Researcher: The target is a type II toxin-antitoxin system RelE/ParE family toxin from Pseudomonadota.

Target sequence: MQKINWSLEALNDFEDYVDWYLKYADEVVALRFIQSIESALKYILLNQHASRMVSEIPELREYIVYDFPFLISYWIKNQDEIIITSFLHQKMKK

Starting nanobody, numbered sequentially along its chain: QVQLVESGGGLVQPGRSLRLSCAASGYILRLYTVAWYRQAPGKQRELVASIDTLGTTDYADSVKGRFTISRDNGKNTVYLQMNSLKPEDTAVYYCNVTLYNYWGQGTQVTVSS

Structure prediction before any mutation:
């Protein structure tokens, strides 16, 4: 079965944004955010090569989250495993 | 620091029931899809049951009709009610928040005469 793993940095960033939405918005917005990321990860698992390439390395992809201003970068380690390498707010992209 | 703690395992006779609990600190469990997995000696870890943020549940075929996953949002806890236990249910049981690849120590369930 295909699995998604998070780098420590990406996981910490994601959790920080969950906390941010809980603090500065509410639980309804935080829930929508988490649901949007769950949906994005399902899409990534089903469509590993559909997202845009980040560089010359074809296994490195970037997914633009539909309902929230985030970018998910991931590495296709093998057909059964995806590594989330970064989780960035679009305004912090460089 | 976020922690998931499983409890409720033990040694029981076939046909009996156990209720496992998954409690969290640092997480609001109702915001996440939560799942129970189990791993028997010499076997791969397998999904047993899941409950999503809408309350929709899913079960492995081997436990359908016998196990029920539920959550108590007031206690920030997810439960696995295991009825009609069989020797083949013997395993270490783990809870997991589906978005994270984080595993606790698990709780041992042994079904034996």
């Amino acid at each position: 079965m295909q699995k998604i793993n998070w780098s420590l940095e990406a996981l910490n960033d994601f959790e920080d944004y969950v906390d941010w939405y809980l603090k500065y918005a509410d639980e309804v917005v935080a829930l929508r955010f988490i649901q949007s990321i769950e949906s994005a990860l399902k899409y990534i698992l089903l469509n590993q090569h559909a997202s845009r390439m980040v560089s010359e390395i074809p296994e490195l992809r970037e997914y633009i989250v539909y309902d929230f201003p985030f970018l998910i970068s991931y590495w296709i380690k093998n057909q059964d495993e995806i590594i989330i390498t970064s989780f960035l707010h679009q305004k912090m992209k460089k | 620091q976020v922690q998931l703690v499983e409890s409720g395992g033990g040694l029981v006779q076939p046909g009996r029931s156990l209720r496992l609990s998954c409690a969290a600190s640092g997480y609001i469990l109702r915001l996440y899809t939560v799942a129970w997995y189990r791993q028997a000696p010499g076997k791969q870890r397998e999904l047993v049951a899941s409950i999503d943020t809408l309350g929709t549940t899913d079960y492995a075929d081997s436990v359908k009709g016998r196990f029920t996953i539920s959550r108590d949002n007031g206690k920030n806890t997810v439960y696995l009610q295991m009825n009609s236990l069989k020797p083949e249910d013997t395993a270490v049981y783990y809870c997991n928040v589906t978005l994270y690849n984080y595993w606790g120590q698990g709780t041992q369930v042994t079904v034996s005469s």

Modeller: All structures and binding effects here are computed predictions, not measurements.

Researcher: The first trial is Leu99Tyr in the binder's CDR3. The leucine rests against target Phe14, Glu38 and Leu41, and its backbone hydrogen-bonds to target Trp6. Any binding benefit?

Modeller: Yes, a predicted benefit, and this becomes the baseline. Tyr99 keeps those contacts except Phe14, which binder Tyr32 picks up. Binder Tyr100 shifts from target Glu15 to Trp6 and Glu38. The gain may come from how these neighbours settle around the larger ring.

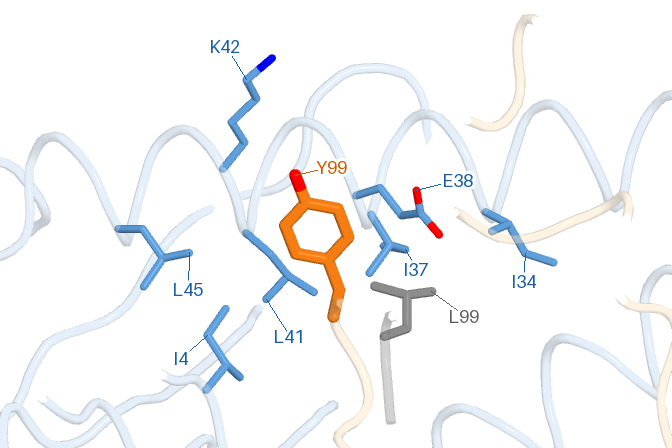
Leu99Tyr near target Glu38 and Leu41, with the old side chain gray, the new one orange and target residues blue. Here and below, any dashes link polar atoms that lie close in one sampled model; the text counts only contacts that most of the models share.

Researcher: In CDR1, Tyr32 lies against target Phe14 and Ile34. Which way does binding move with Tyr32Phe?

Modeller: Essentially no change is predicted, so the baseline stays. Phenylalanine touches the same two residues, suggesting the hydroxyl adds little at this hydrophobic patch.

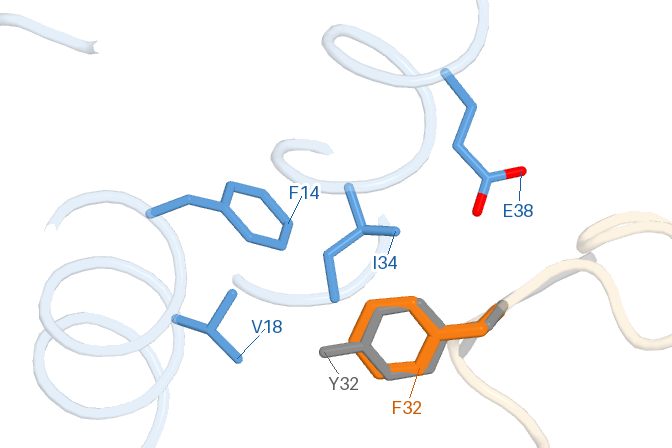
Tyr32Phe beside target Phe14 and Ile34.

Researcher: Asn101 in CDR3 hydrogen-bonds to target Asn5. With Asn101Leu, is binding predicted to drop?

Modeller: Yes, it's predicted to drop. Leucine touches target Asn5 and Trp6, but its side chain cannot hydrogen-bond. Packing seems a poor replacement for a polar partner on this strand.

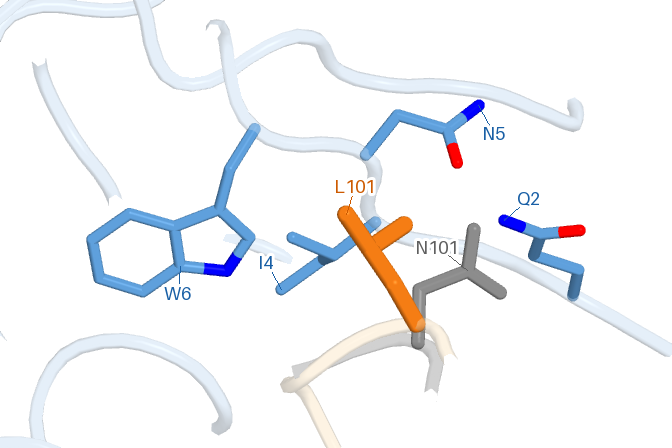
Asn101Leu beside target Asn5 and Trp6.

Researcher: Any benefit from Tyr32Trp, enlarging the ring that meets target Phe14 and Ile34?

Modeller: None. It's a predicted liability. Tryptophan keeps both contacts and reaches target Val18, while binder Ile28 leaves target Leu22. The extra bulk may disturb how the loop sits.

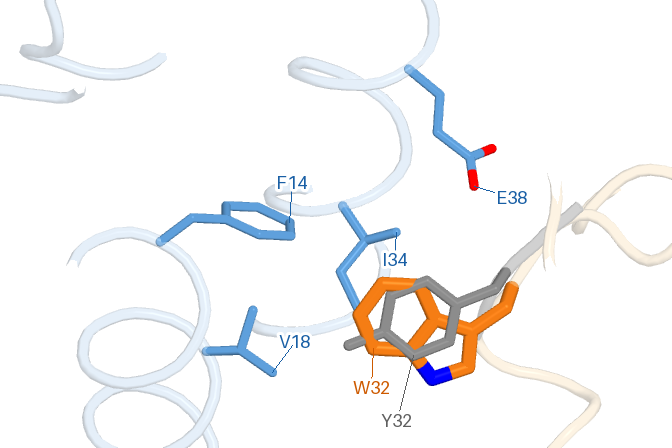
Tyr32Trp among target Phe14, Val18 and Ile34.

Researcher: In CDR2, Thr53 touches and hydrogen-bonds to target Gln35, which binder Leu54 only grazes. What direction does binding take with Thr53Ser and Leu54Asp together?

Modeller: Sharply upward in the prediction, and both join Tyr99 in the baseline. Ser53 and Asp54 each hydrogen-bond to Gln35, although binder Ile28 loses target Leu22. Two small polar groups plausibly suit the glutamine's amide, but neither substitution can be credited alone.

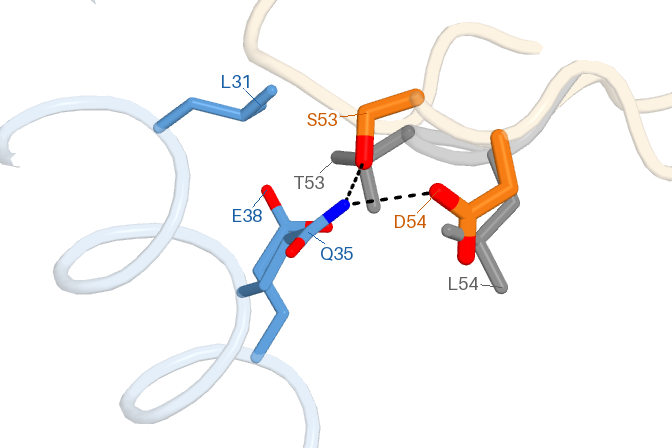
Thr53Ser and Leu54Asp near target Leu31, Gln35 and Glu38.

Researcher: Suppose Thr33Tyr and Tyr102Val come together. Thr33 hydrogen-bonds to target Glu38 through both backbone and side chain, while Tyr102 touches target Leu11 and hydrogen-bonds to Glu15. Is a drop expected?

Modeller: Yes, binding is expected to drop. Tyr33 retains only the backbone bond and Val102 has no lasting contact, though binder Ile28 regains target Leu22. Losing either bond to a glutamate could be responsible, and this trial cannot separate them.

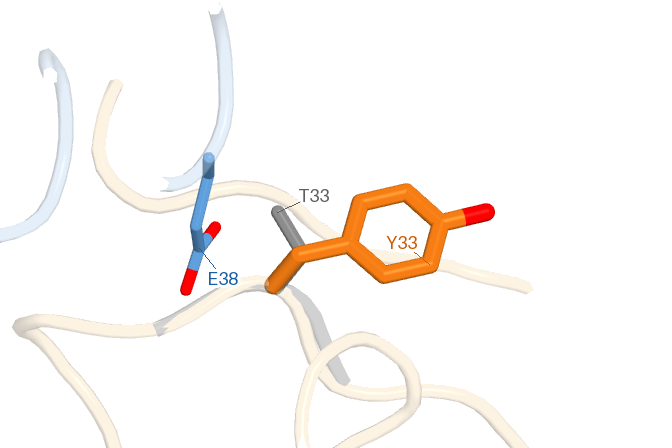
Thr33Tyr beside target Glu38.

Researcher: Binder Tyr99 sits against target Glu38 and Leu41, with its backbone bonded to Trp6. Does Tyr99Met bring any benefit?

Modeller: None, it's modelled as a liability. Methionine keeps those contacts and adds target Phe14 and Ile37. However, binder Tyr27 and Tyr32 lose their packing against target Glu15 and Phe14 respectively, and binder Tyr100 loses a hydrogen bond it makes to target Glu38 in this baseline. A rigid ring may support its neighbours better than a flexible chain.

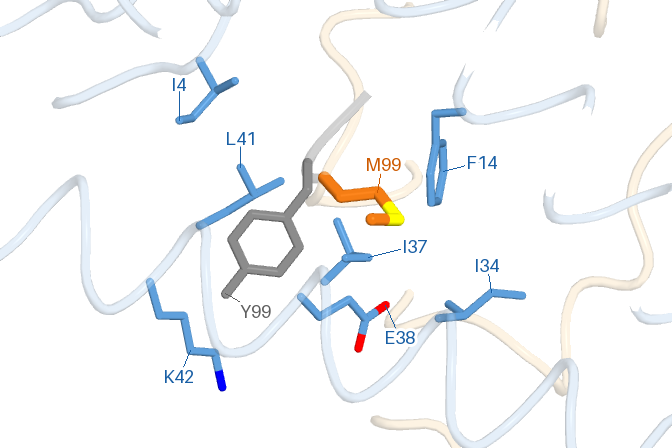
Tyr99Met among target Phe14, Ile37, Glu38 and Leu41.

Researcher: Tyr27 in CDR1 leans on target Glu15 and hydrogen-bonds to it. Which way does Tyr27Arg take binding?

Modeller: Downward: predicted binding deteriorates. Yet arginine still touches Glu15 and forms salt bridges with it and target Asp19, and binder Asn101 gains packing against target Asn5. The contacts don't explain the loss. The cost of stripping water from a long, charged side chain and holding it still is one possibility.

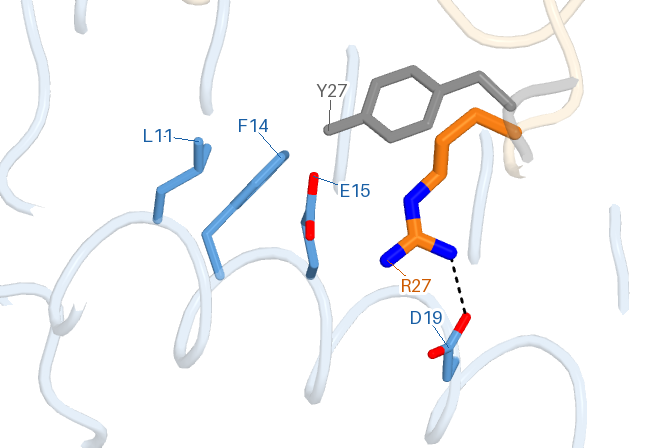
Tyr27Arg near target Glu15 and Asp19.

Researcher: Assume Tyr27Phe instead, keeping the ring that meets target Glu15 but removing its hydroxyl. Is binding predicted to fall?

Modeller: Yes, it's predicted to fall. Phe27 makes no consistent target contact. Among other shifts, binder Tyr99 reaches target Leu45 and binder Tyr100 loses its bond to target Glu38. Taken with the arginine result, this suggests position 27 needs both the ring and a hydroxyl to anchor it.

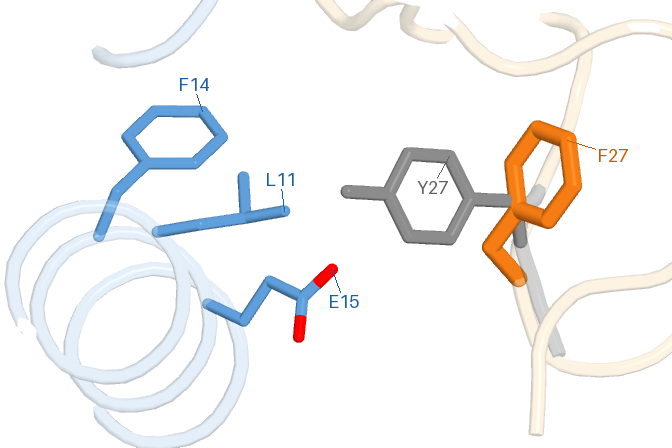
Tyr27Phe near target Leu11, Phe14 and Glu15.

Researcher: The binder's Leu31 touches the target's Glu27, Leu31 and Ile34. Anything to gain from Leu31Tyr?

Modeller: No predicted benefit and no harm, so leucine stays. Tyrosine keeps those contacts, reaches target Leu22 and hydrogen-bonds to Glu27. There seems to be room for it, but the contacts don't show why the additions bring no gain.

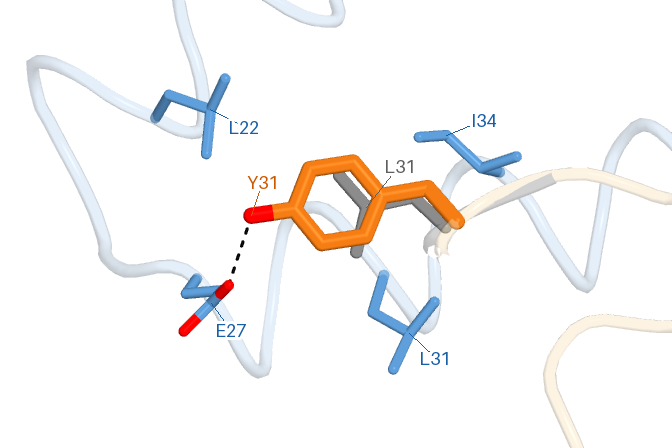
Binder Leu31Tyr among target Leu22, Glu27, Leu31 and Ile34.

Researcher: Binder Ser53 hydrogen-bonds to target Gln35. What is the direction of any change with Ser53Val?

Modeller: Steeply downward for modelled binding. Valine presses against target Leu31 and Gln35 without that bond. Further off, binder Tyr27 loses target Glu15, and binder Tyr100 loses its bond to target Glu38. Serine and threonine both offer a hydroxyl here, and a purely hydrophobic group may shift how the binder sits.

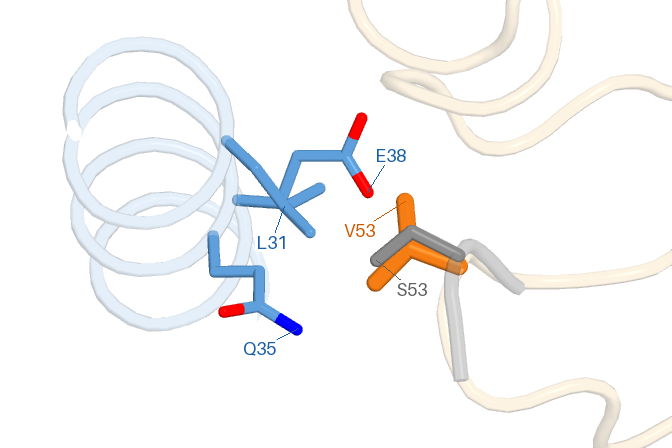
Ser53Val beside target Leu31 and Gln35.

Researcher: Take Tyr99Arg with Tyr100Leu. Tyr99 contacts target Trp6, Glu38 and Leu41. Tyr100 lies against target Trp6, Leu11, Phe14 and Glu38, hydrogen-bonding to the glutamate. Should binding drop?

Modeller: Yes, a large drop is predicted. The binder cannot be placed reliably, so there are no new contacts to describe. Removing both rings while bringing a charge to a largely hydrophobic surface may undo the core, but the blame cannot be divided.

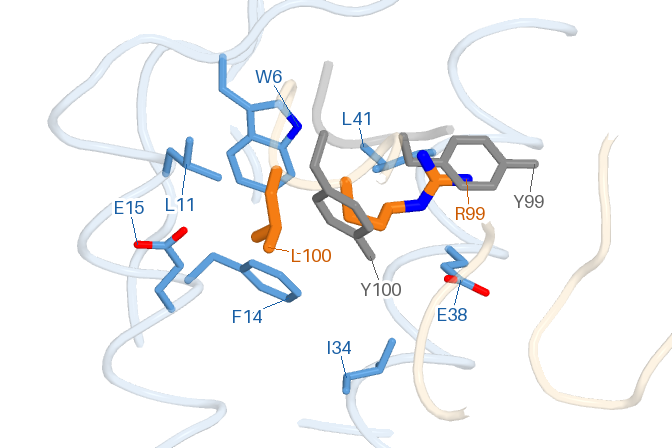
Tyr99Arg and Tyr100Leu with target Trp6, Phe14, Glu38 and Leu41.

Researcher: Any benefit from Tyr100Phe alone, which removes the hydroxyl from the ring that contacts target Trp6, Leu11, Phe14 and Glu38?

Modeller: Neither benefit nor harm is predicted, and the baseline stands. Phenylalanine gives up the Glu38 hydrogen bond, keeps the packing and adds target Ile37 and Leu41. Either the bond is worth little or the added packing offsets its loss.

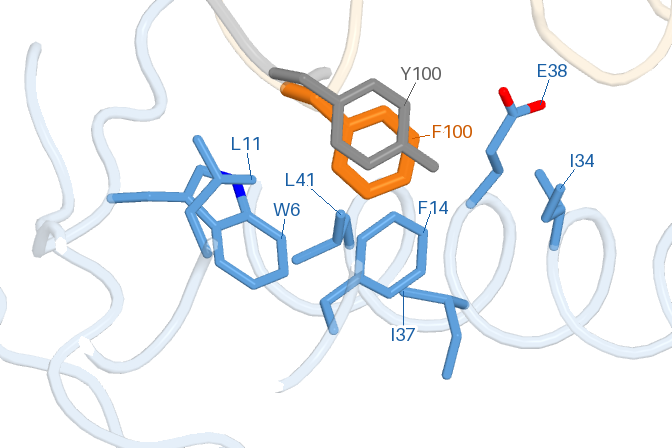
Tyr100Phe among target Trp6, Leu11, Phe14, Ile37, Glu38 and Leu41.

Researcher: And which direction for Tyr100Ser, putting a small polar group where the ring meets that same patch?

Modeller: Downward: computed binding weakens. Serine has no stable hold on the target, and binder Tyr27 and Tyr32 lose some packing. Binder Asn101 trades its bond with target Asn5 for one to the backbone of Trp6. Serine probably leaves the hydrophobic patch poorly covered.

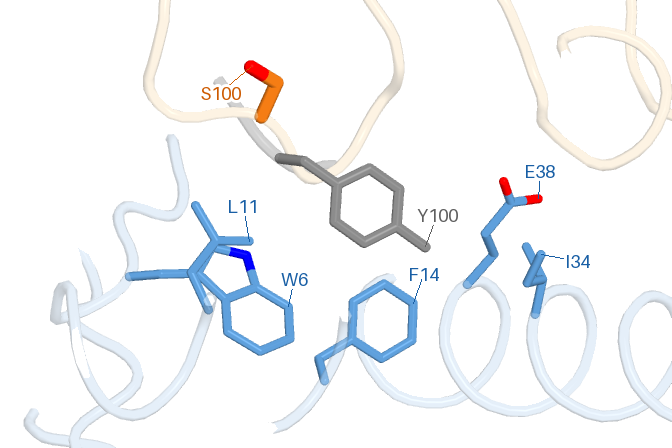
Tyr100Ser near target Trp6, Leu11 and Phe14.

Researcher: Suppose Tyr32Trp is made on the current baseline, with Ser53 and Asp54 present. Tyr32 still touches target Phe14 and Ile34. Is a drop predicted?

Modeller: Yes, and this time a large one. Tryptophan again adds target Val18, but binder Leu31 loses target Glu27, and binder Tyr100 loses target Trp6 and its bond to Glu38. On both baselines, the bigger ring appears to gain contact at its neighbours' expense.

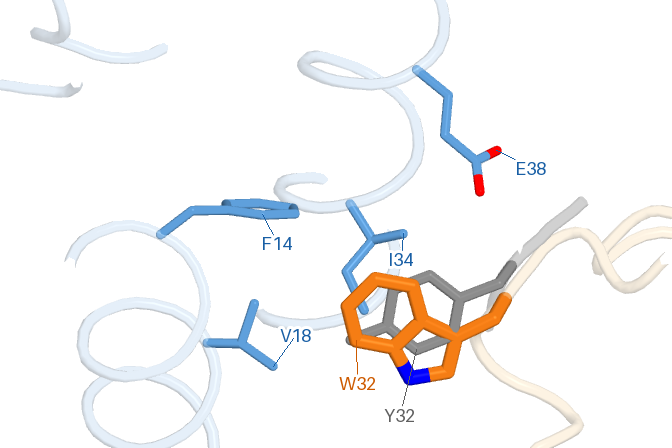
Tyr32Trp with target Phe14, Val18, Ile34 and Glu38.

Researcher: Is there any benefit from Tyr32Leu plus Thr33Arg? These replace the ring on target Phe14 and Ile34, and the threonine bonded to target Glu38.

Modeller: None. The pair is a large predicted liability. Leu32 reaches only Ile34, and Arg33 keeps only the backbone bond, forming no salt bridge with Glu38. Binder Tyr27 loses its bond to target Glu15 and meets Val18 and Leu22, while both CDR2 bonds to target Gln35 disappear. Either substitution could be unseating the loops.

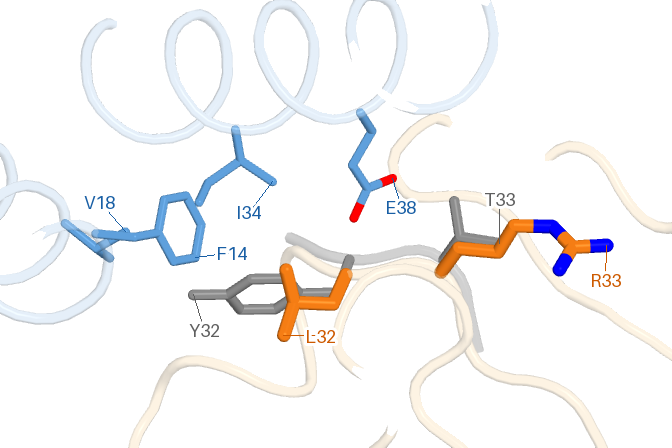
Tyr32Leu and Thr33Arg near target Phe14, Ile34 and Glu38.

Researcher: For Asn101Arg, replacing the hydrogen-bond partner of target Asn5, which way does binding go?

Modeller: Downward, by a wide predicted margin. Arginine bonds to the backbone of target Trp6 instead. Binder Tyr100 loses target Glu38, though binder Tyr99 gains target Leu45. Leucine also gives up the Asn5 bond, so a short polar side chain seems the better match.

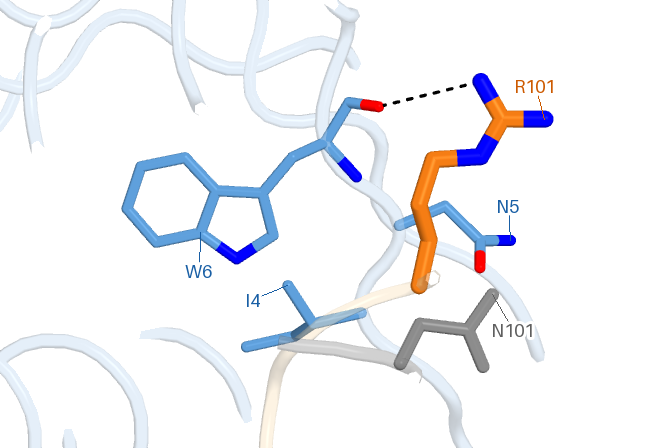
Asn101Arg alongside target Ile4, Asn5 and Trp6.

Researcher: Assume Tyr100Val, replacing the tyrosine that touches target Trp6, Leu11 and Phe14 and bonds to Glu38. Is binding predicted to drop?

Modeller: No, it's predicted to rise, and valine joins the baseline. It touches only Leu11 and Phe14, while binder Ile28 regains target Leu22 and binder Asn101 adds a bond to the backbone of target Ile4. With phenylalanine level and serine worse, the likely requirement is hydrophobic contact, and a compact group may let the surrounding residues settle better.

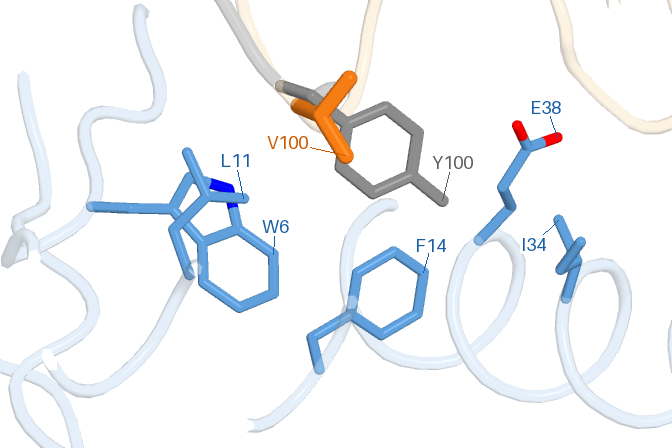
Tyr100Val beside target Leu11 and Phe14.

Researcher: Which design comes out best overall?

Modeller: The one carrying Thr53Ser, Leu54Asp, Leu99Tyr and Tyr100Val. It is predicted to bind far better than the start, with a confidently modelled interface.

Final sequence: QVQLVESGGGLVQPGRSLRLSCAASGYILRLYTVAWYRQAPGKQRELVASIDSDGTTDYADSVKGRFTISRDNGKNTVYLQMNSLKPEDTAVYYCNVTYVNYWGQGTQVTVSS

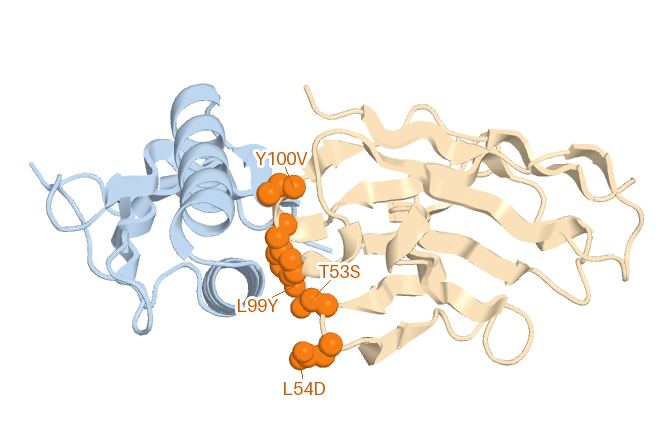
The final complex, with the target pale blue, the binder pale orange and the side chains that differ from the start as orange spheres.

Researcher: What does this target want from a binder?

Modeller: The predictions favor a hydrophobic centre with carefully sized side chains. Binder Tyr99 lies against target Ile4, Glu38, Leu41 and Lys42, and compact Val100 in the binder covers target Leu11 and Phe14. Binder position 32 suits tyrosine or phenylalanine against target Phe14 and Ile34, while position 31 accepts leucine or tyrosine.

Around that centre, they favor specific hydrogen bonds: binder Tyr27 to target Glu15, binder Asn101 to target Asn5, and the binder's small polar Ser53 and Asp54 to target Gln35. Binder Thr33 and Tyr102 also look worth keeping for their bonds to target Glu38 and Glu15, though neither is changed alone.

In the binder, they disfavor tryptophan at 32, valine at 53, methionine at 99, serine at 100, leucine or arginine at 101, and phenylalanine or arginine at 27. Extra contacts, even salt bridges, do not reliably improve predicted binding, so a substitution is best judged along with its effect on the rest of the interface.